Mutational analysis of a nanobody against a Prevotellaceae PH domain protein

The target was a PH domain protein from Prevotellaceae, and the sequence used may represent only one domain of it. The site comprised an exposed strand, neighboring helices and nearby loops, and presented both hydrophobic and charged side chains. The binder was a 125-residue nanobody, numbered sequentially along its chain, as was the target. All structures and binding outcomes described here were computed, not measured.

Target sequence: MLHTSYIFTQERGEQLLVIDRGRLARRQVVRLSEVVKVMPMKRLGGLSRFVMVVYGSDRMVAVEPENEDAFCKELMKRLKAYDETNE

Starting nanobody: QVQLVESGGGVVQTGDSLMLSCTVSGHTIRKLALGWFRQTPRKQREFVAAIYVARDVTIYGNSVKGRFTVSRDNAKNMVYLRMNSLKPEDTAVYFCAVALNEYADIENIDNVDYWGQGTQVTVSS

This is the structural model for those sequences.
Amino acid sequence: MLHTSYIFTQERGEQLLVIDRGRLARRQVVRLSEVVKVMPMKRLGGLSRFVMVVYGSDRMVAVEPENEDAFCKELMKRLKAYDETNE
Amino acid sequence: QVQLVESGGGVVQTGDSLMLSCTVSGHTIRKLALGWFRQTPRKQREFVAAIYVARDVTIYGNSVKGRFTVSRDNAKNMVYLRMNSLKPEDTAVYFCAVALNEYADIENIDNVDYWGQGTQVTVSS
């Protein structure tokens, strides 16, 4: 079974979203400082949902988390905390 | 309780330039998504252009790309739409729009939280 994992982590002060699509694919890394918009979306007919994350100058990634609401809450929490900068 | 006031609309000729302004009160624009939509009587509101202010990212509708430019002045709390090479097809009421969620897809009209009253732009042949 190929299983996609979405991991929120931090390296060298950078908040990251790591997308691990299993053993045959490269890990994709999204720097949260580069995120432009987060778009919950539905496929035609509403039969499935995904989240499009737009980042960098012209990059985007579609993610299909098992619990979309929980994923979006965590992502937005980290995006807002990042913008407010720690003390 | 955000208020948006557009200005700068008017009657111009094909090929002219015009600049619209949107004054925002009740909230700083620094962490907002702001955009421009336009509407003719027979059509739904059409996305024109937007800026994600904190990240300084601009986006444009296909029909205006290369002709229109959105910009902002954070100190004056204003957003602008510079319209060059105007065509009769650009005739419409132009609305300033705000999404409070700075990561929202502002092209989707359903994500707009506040609208201005609109300003008429008329482009003569």

In the starting model, Tyr52, Arg55 and Val57 of the nanobody's CDR2 lay against target Val36. In CDR3, Glu102 sat near target Asp83, Tyr103 reached between the strand and a helix, and Asp105 and Glu107 paired with target Lys37. Each mutant was compared with the parent sequence, meaning the best design up to that point. All mutations were in the nanobody.

1. Val57Lys/Ala99Ser/Ala104Val was disfavored by the calculation. Val57 had rested on target Val36, whereas the CDR3 residues Ala99 and Ala104 had little or no contact. The mutant could not be placed reliably, so the cause remained unclear.

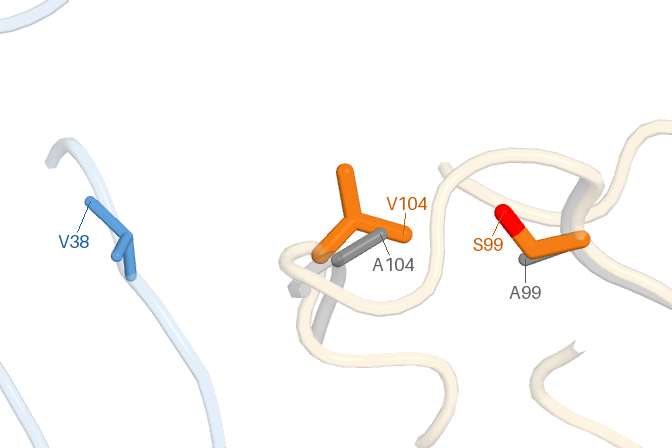
Ala104Val and Ala99Ser near target Val38, overlaid on the parent's pose, with old side chains gray, new ones orange and target residues blue. In every panel, a dashed line is a polar contact in that particular model; the description keeps to bonds found in a majority of the models.

2. Arg55Tyr/Tyr103Arg/Asp105Glu sent computed binding sharply down. Arg55 had hydrogen-bonded to the target backbone at Val35 and Val36, Tyr103 had lain against target Val35, Met76 and Leu79, and Asp105 had paired with target Lys37. No dependable pose emerged. A charge in that hydrophobic patch was one plausible cause.

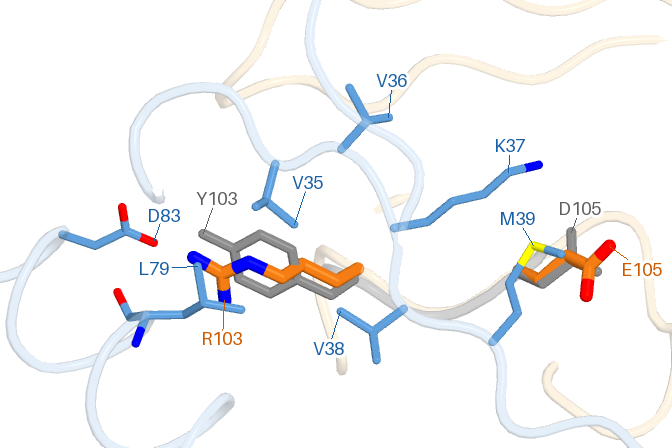
Tyr103Arg and Asp105Glu, overlaid on the parent's pose, beside target Val35 to Met39, Leu79 and Asp83.

3. Ala104Tyr had a strongly negative predicted effect. The alanine had only grazed target Lys37, and the mutant's placement was uncertain. Since this was the sole mutation, the result suggested too little room for an aromatic ring there.

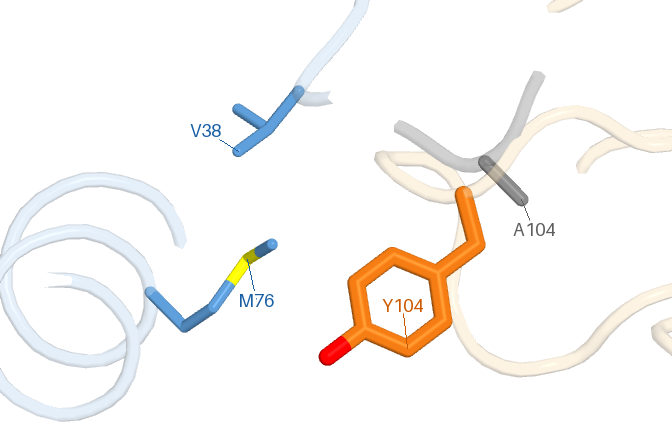
Ala104Tyr with target Val38 and Met76.

4. Val57Lys/Glu102Arg/Ala104Val was strongly favored by the calculation and became the parent sequence. Glu102 had faced the like charge of target Asp83, whereas arginine formed salt bridges with both Asp83 and target Glu87. Lys57 stayed on target Val36 and added a salt bridge to target Asp58, while Val104 made only marginal contact. Arg55 exchanged its backbone hydrogen bond at target Val36 for one at Ser33. Because mutant 1 shared the other two mutations, the charge reversal seemed the likeliest contributor, although it was not isolated here.

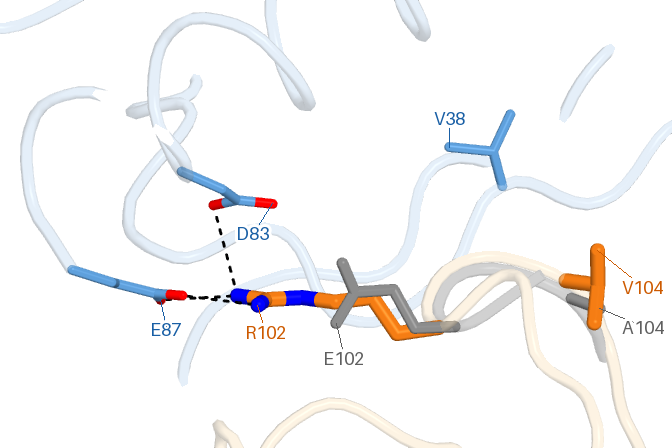
Glu102Arg and Ala104Val with target Val38, Asp83 and Glu87.

5. With Tyr52Ile/Arg102Leu/Tyr103Arg, computed binding went far down, and no convincing complex was obtained. The mutations removed the CDR2 ring lying on target Val36 and Lys37, the charge facing target Asp83 and Glu87, and the ring in the hydrophobic patch. Any of these losses could have mattered.

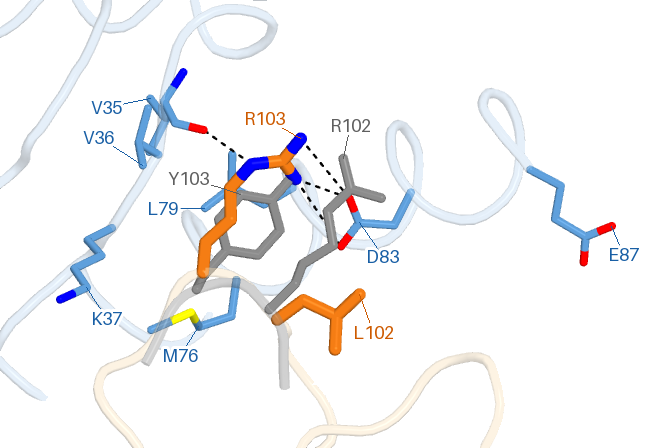
Tyr103Arg and Arg102Leu among target Val35 to Lys37, Met76, Leu79, Asp83 and Glu87.

6. The predicted effect of Ile59Thr/Tyr103Val was strongly negative. Val103 kept the backbone hydrogen bond to target Val38 and still touched target Met76 and Leu79, but no longer reached Val35 or Asp83. Position 59 in CDR2 lost a faint contact with target Lys37, and Arg102 lost its salt bridge to target Glu87. Backbone pairing and a small hydrophobic side chain apparently did not suffice.

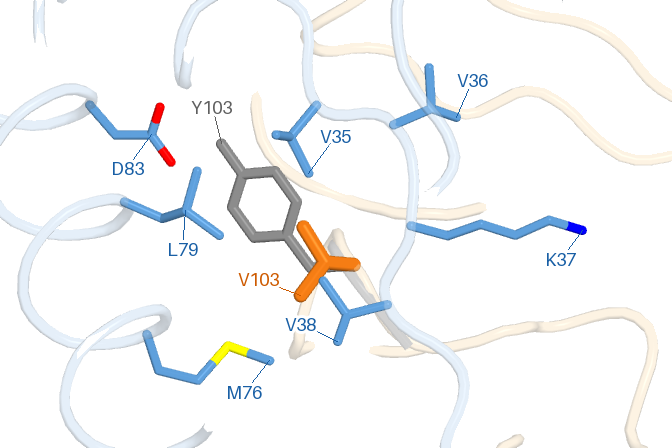
Tyr103Val with target Val35 to Val38, Met76, Leu79 and Asp83.

7. Asn101Leu/Tyr103Gly was heavily disfavored by the calculation. Asn101 in CDR3 had merely brushed target Met76, whereas Tyr103 had made extensive contacts. The mutant had no reliable pose, probably because glycine left the hydrophobic patch uncovered, though the leucine may have contributed.

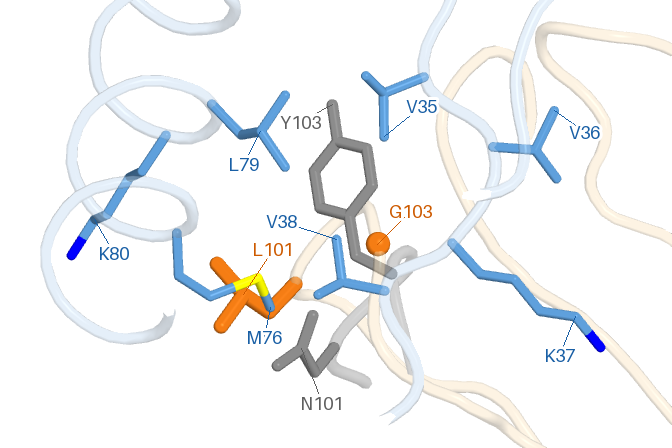
Tyr103Gly and Asn101Leu with target Val35 to Val38, Met76, Leu79 and Lys80.

8. Computed binding dropped steeply for Lys57Ser/Tyr103Lys/Asp105Glu, whose orientation on the target was unresolved. Serine could not reproduce the salt bridge to target Asp58, lysine replaced the central ring with a flexible charge, and glutamate lengthened the partner of target Lys37. Their effects could not be separated.

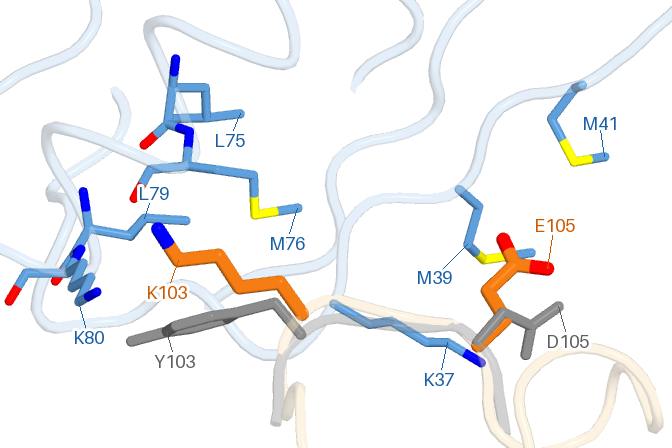
Tyr103Lys and Asp105Glu, overlaid on the parent's pose, near target Lys37, Met39, Met76 and Leu79.

9. Ile29Leu/Arg55Gly had a positive predicted effect and was carried forward. Position 29 in CDR1 made no lasting contact before or after. Glycine gave up the arginine's hydrogen bonds to the backbone of target Leu32, Ser33 and Val35 and its salt bridge to target Glu87, while nanobody Ala54 settled against target Val36. The contacts did not readily explain the gain, although glycine may have let CDR2 relax.

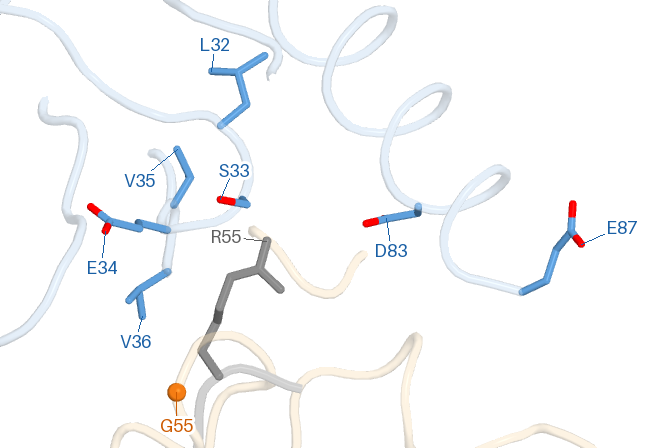
Arg55Gly with target Leu32 to Val36, Asp83 and Glu87.

10. Ala54Lys raised computed binding and gave the next parent sequence. Alanine had touched only target Val36, whereas lysine extended across Val35 as well and formed a salt bridge with target Asp83. Its hydrocarbon stem and charged tip appeared to suit valines bordered by an acid, outweighing the loss of a hydrogen bond from nanobody Lys57 to the backbone of target Ser57.

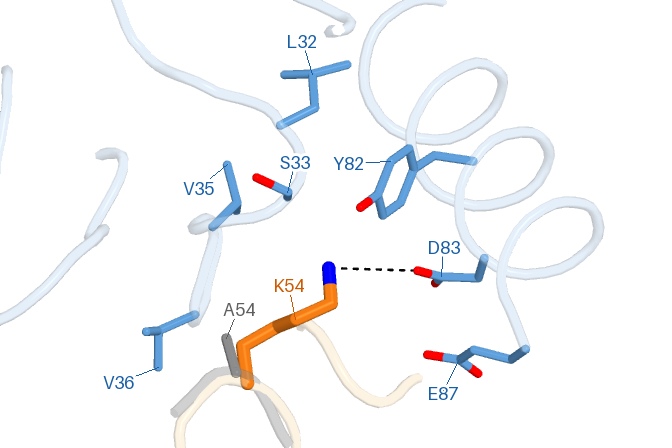
Ala54Lys with target Leu32, Ser33, Val35, Val36, Tyr82, Asp83 and Glu87.

11. The calculation strongly disfavored Asn101Gly/Tyr103Phe. Phenylalanine retained the hydrophobic contacts and backbone pairing but lacked the hydroxyl that had bonded to target Asp83, and Gly101 made no stable contact. The salt bridges from Lys54 to target Asp83 and from Arg102 to target Glu87 also disappeared. The hydroxyl may have organized this polar cluster, but added flexibility from glycine could not be excluded.

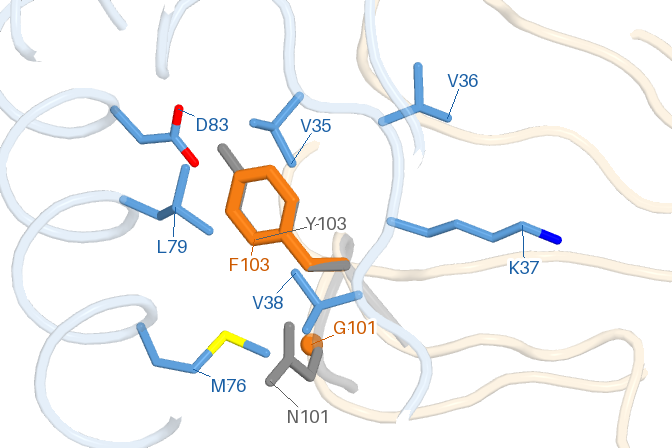
Tyr103Phe and Asn101Gly with target Val35 to Val38, Met76, Leu79 and Asp83.

12. For Glu107His, the predicted effect was negative. Glutamate had formed a salt bridge with target Lys37, whereas the largely uncharged histidine made no persistent contact. This single mutation indicated that an acid was useful here.

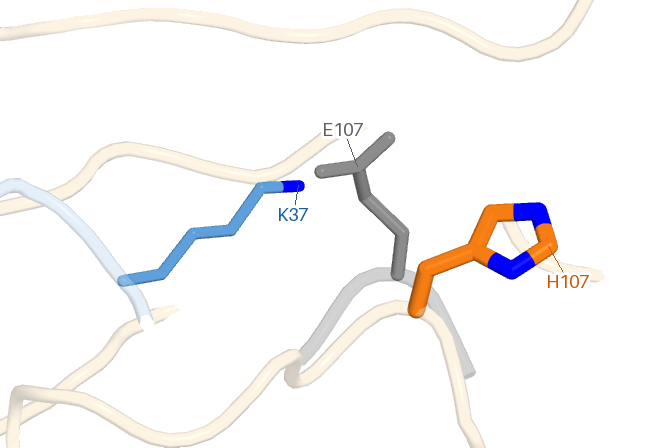
Glu107His with target Lys37.

13. Arg102Met lowered computed binding. Methionine only skimmed target Val36 and Asp83, and the salt bridges to target Asp83 and Glu87 were gone. A long side chain without the charge seemed a poor substitute.

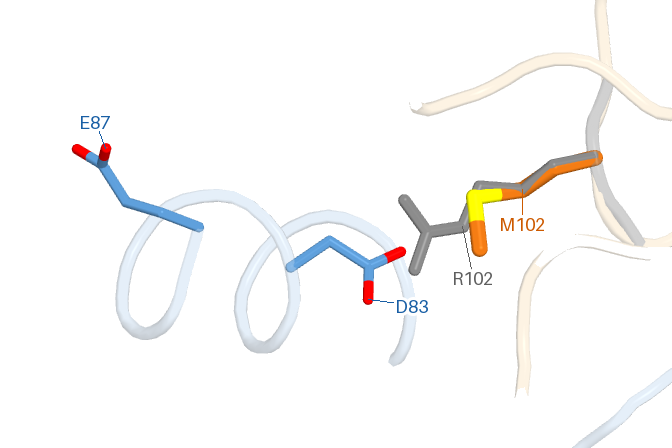
Arg102Met with target Asp83 and Glu87.

14. Arg102Glu was disfavored by the calculation. The restored glutamate found a salt bridge to target Lys80 but again sat near the like charge of target Asp83. Together with mutant 13, this supported a preference for positive charge at position 102.

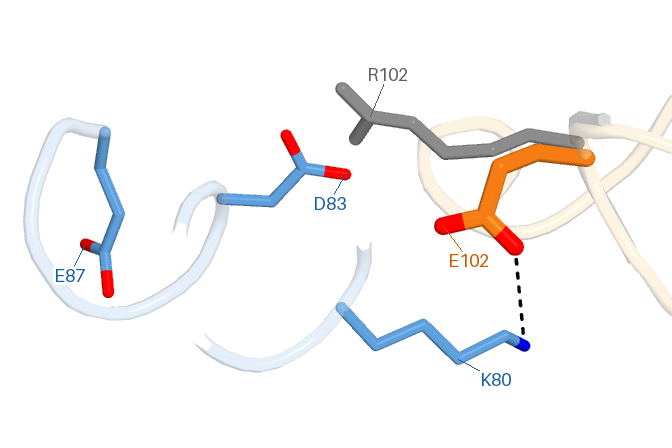
Arg102Glu with target Lys80, Asp83 and Glu87.

15. Lys57Ile/Asn101Arg had a large negative predicted effect and yielded no trustworthy pose. Isoleucine could not pair with target Asp58 as lysine had, and arginine introduced bulk and charge where asparagine had lightly touched target Met76. Either could have been responsible.

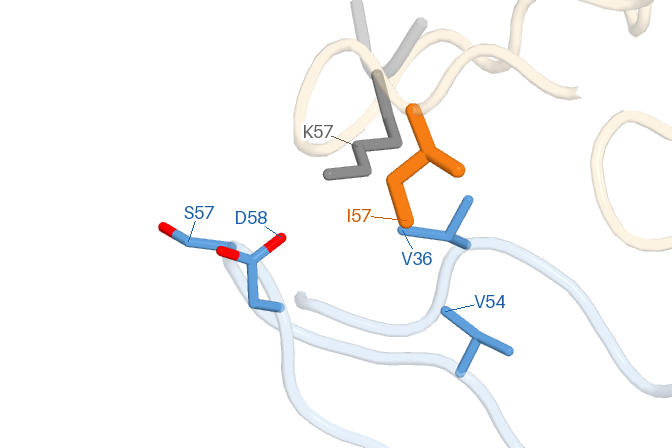
Lys57Ile with target Val36, Val54, Ser57 and Asp58.

16. Computed binding went down with Lys54Asn. Asparagine remained on target Val35 and Val36 and gained hydrogen bonds to the target backbone at Ser33 and Val35, but lost the salt bridge to target Asp83. The ion pair was apparently worth more than these neutral bonds.

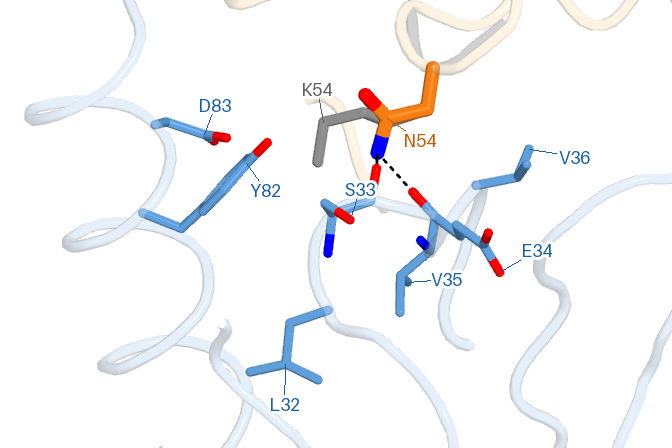
Lys54Asn with target Leu32 to Val36, Tyr82 and Asp83.

17. Tyr52Thr/Lys54Leu/Val104Ile was strongly disfavored by the calculation, and its position on the target was uncertain. It removed the ring covering target Val36 and Lys37 and the charge paired with target Asp83, while enlarging a residue that had scarcely touched the target. No single cause could be assigned.

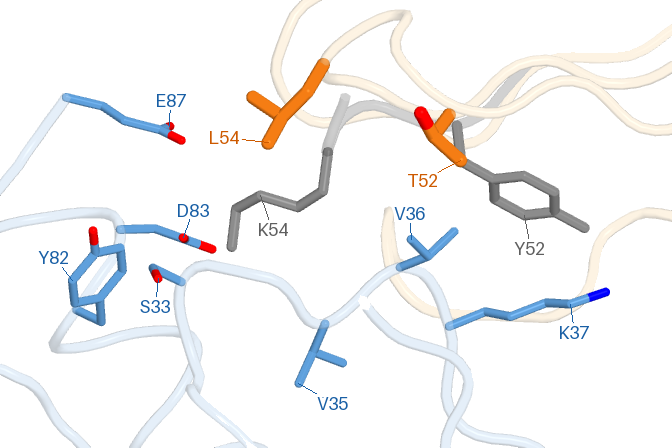
Lys54Leu and Tyr52Thr, overlaid on the parent's pose, near target Val35 to Lys37 and Asp83.

18. Tyr52Val/Lys54Arg/Val104Ile drove computed binding steeply down. Arg54 preserved the salt bridge to target Asp83, and Val52 still touched target Val36 and Lys37. However, Ile104 now met target Pro40, and Tyr103 moved off target Val35 and Met76 toward Lys80. The smaller residue at 52 or the larger one at 104 may have displaced CDR3.

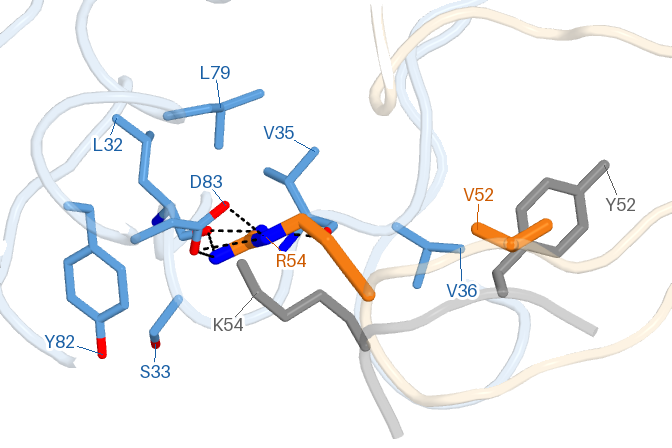
Lys54Arg and Tyr52Val with target Leu32, Ser33, Val35, Val36, Leu79, Tyr82 and Asp83.

19. The predicted effect of Tyr52Met/Lys54Thr was strongly negative. Met52 touched target Val36 but not Lys37, and Thr54 bonded to the backbone of target Val35 without pairing with Asp83. Target Glu87 switched partners from nanobody Arg102 to Lys31. Losing the ring and the charge together probably loosened the interface.

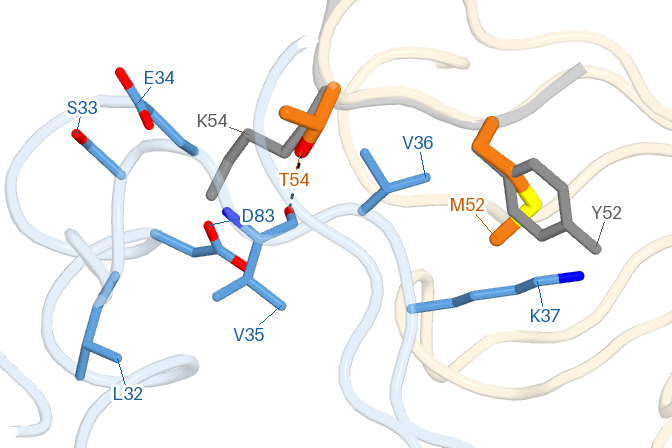
Lys54Thr and Tyr52Met with target Leu32 to Lys37 and Asp83.

The best design overall was mutant 10, which differed from the start by Ile29Leu/Ala54Lys/Arg55Gly/Val57Lys/Glu102Arg/Ala104Val. Its computed binding was far above that of the starting nanobody, and its interface was modelled with confidence.

Final nanobody: QVQLVESGGGVVQTGDSLMLSCTVSGHTLRKLALGWFRQTPRKQREFVAAIYVKGDKTIYGNSVKGRFTVSRDNAKNMVYLRMNSLKPEDTAVYFCAVALNRYVDIENIDNVDYWGQGTQVTVSS

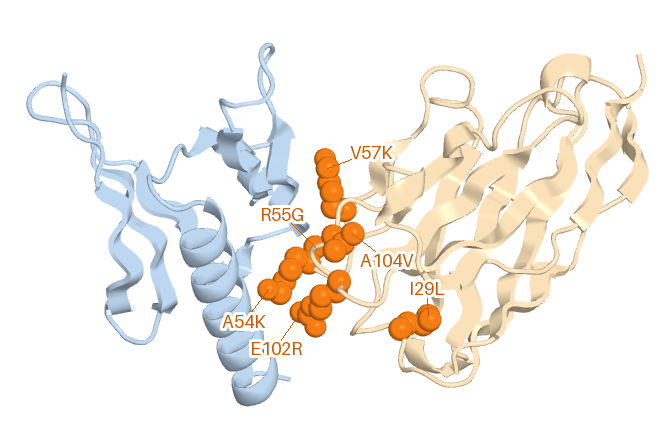
The final complex, with the target pale blue, the nanobody pale orange and side chains that differ from the start as orange spheres.

The predictions favored a binder with Tyr103 at its center, covering target Val35, Met76 and Leu79, pairing with the Val38 backbone and hydrogen-bonding to Asp83. They also favored Tyr52 over target Val36 and Lys37. Every mutant lacking either tyrosine fared much worse, although neither was ever replaced alone.

Around this core, the calculations preferred complementary charges: Arg102 toward target Asp83 and Glu87, Lys54 toward Asp83, Lys57 toward Asp58, and Asp105 and Glu107 toward Lys37. Single mutations supported this at positions 54, 102 and 107. The changes to avoid were a neutral or acidic residue at 102, loss of the charge at 54 or 107, and a bulky ring at 104.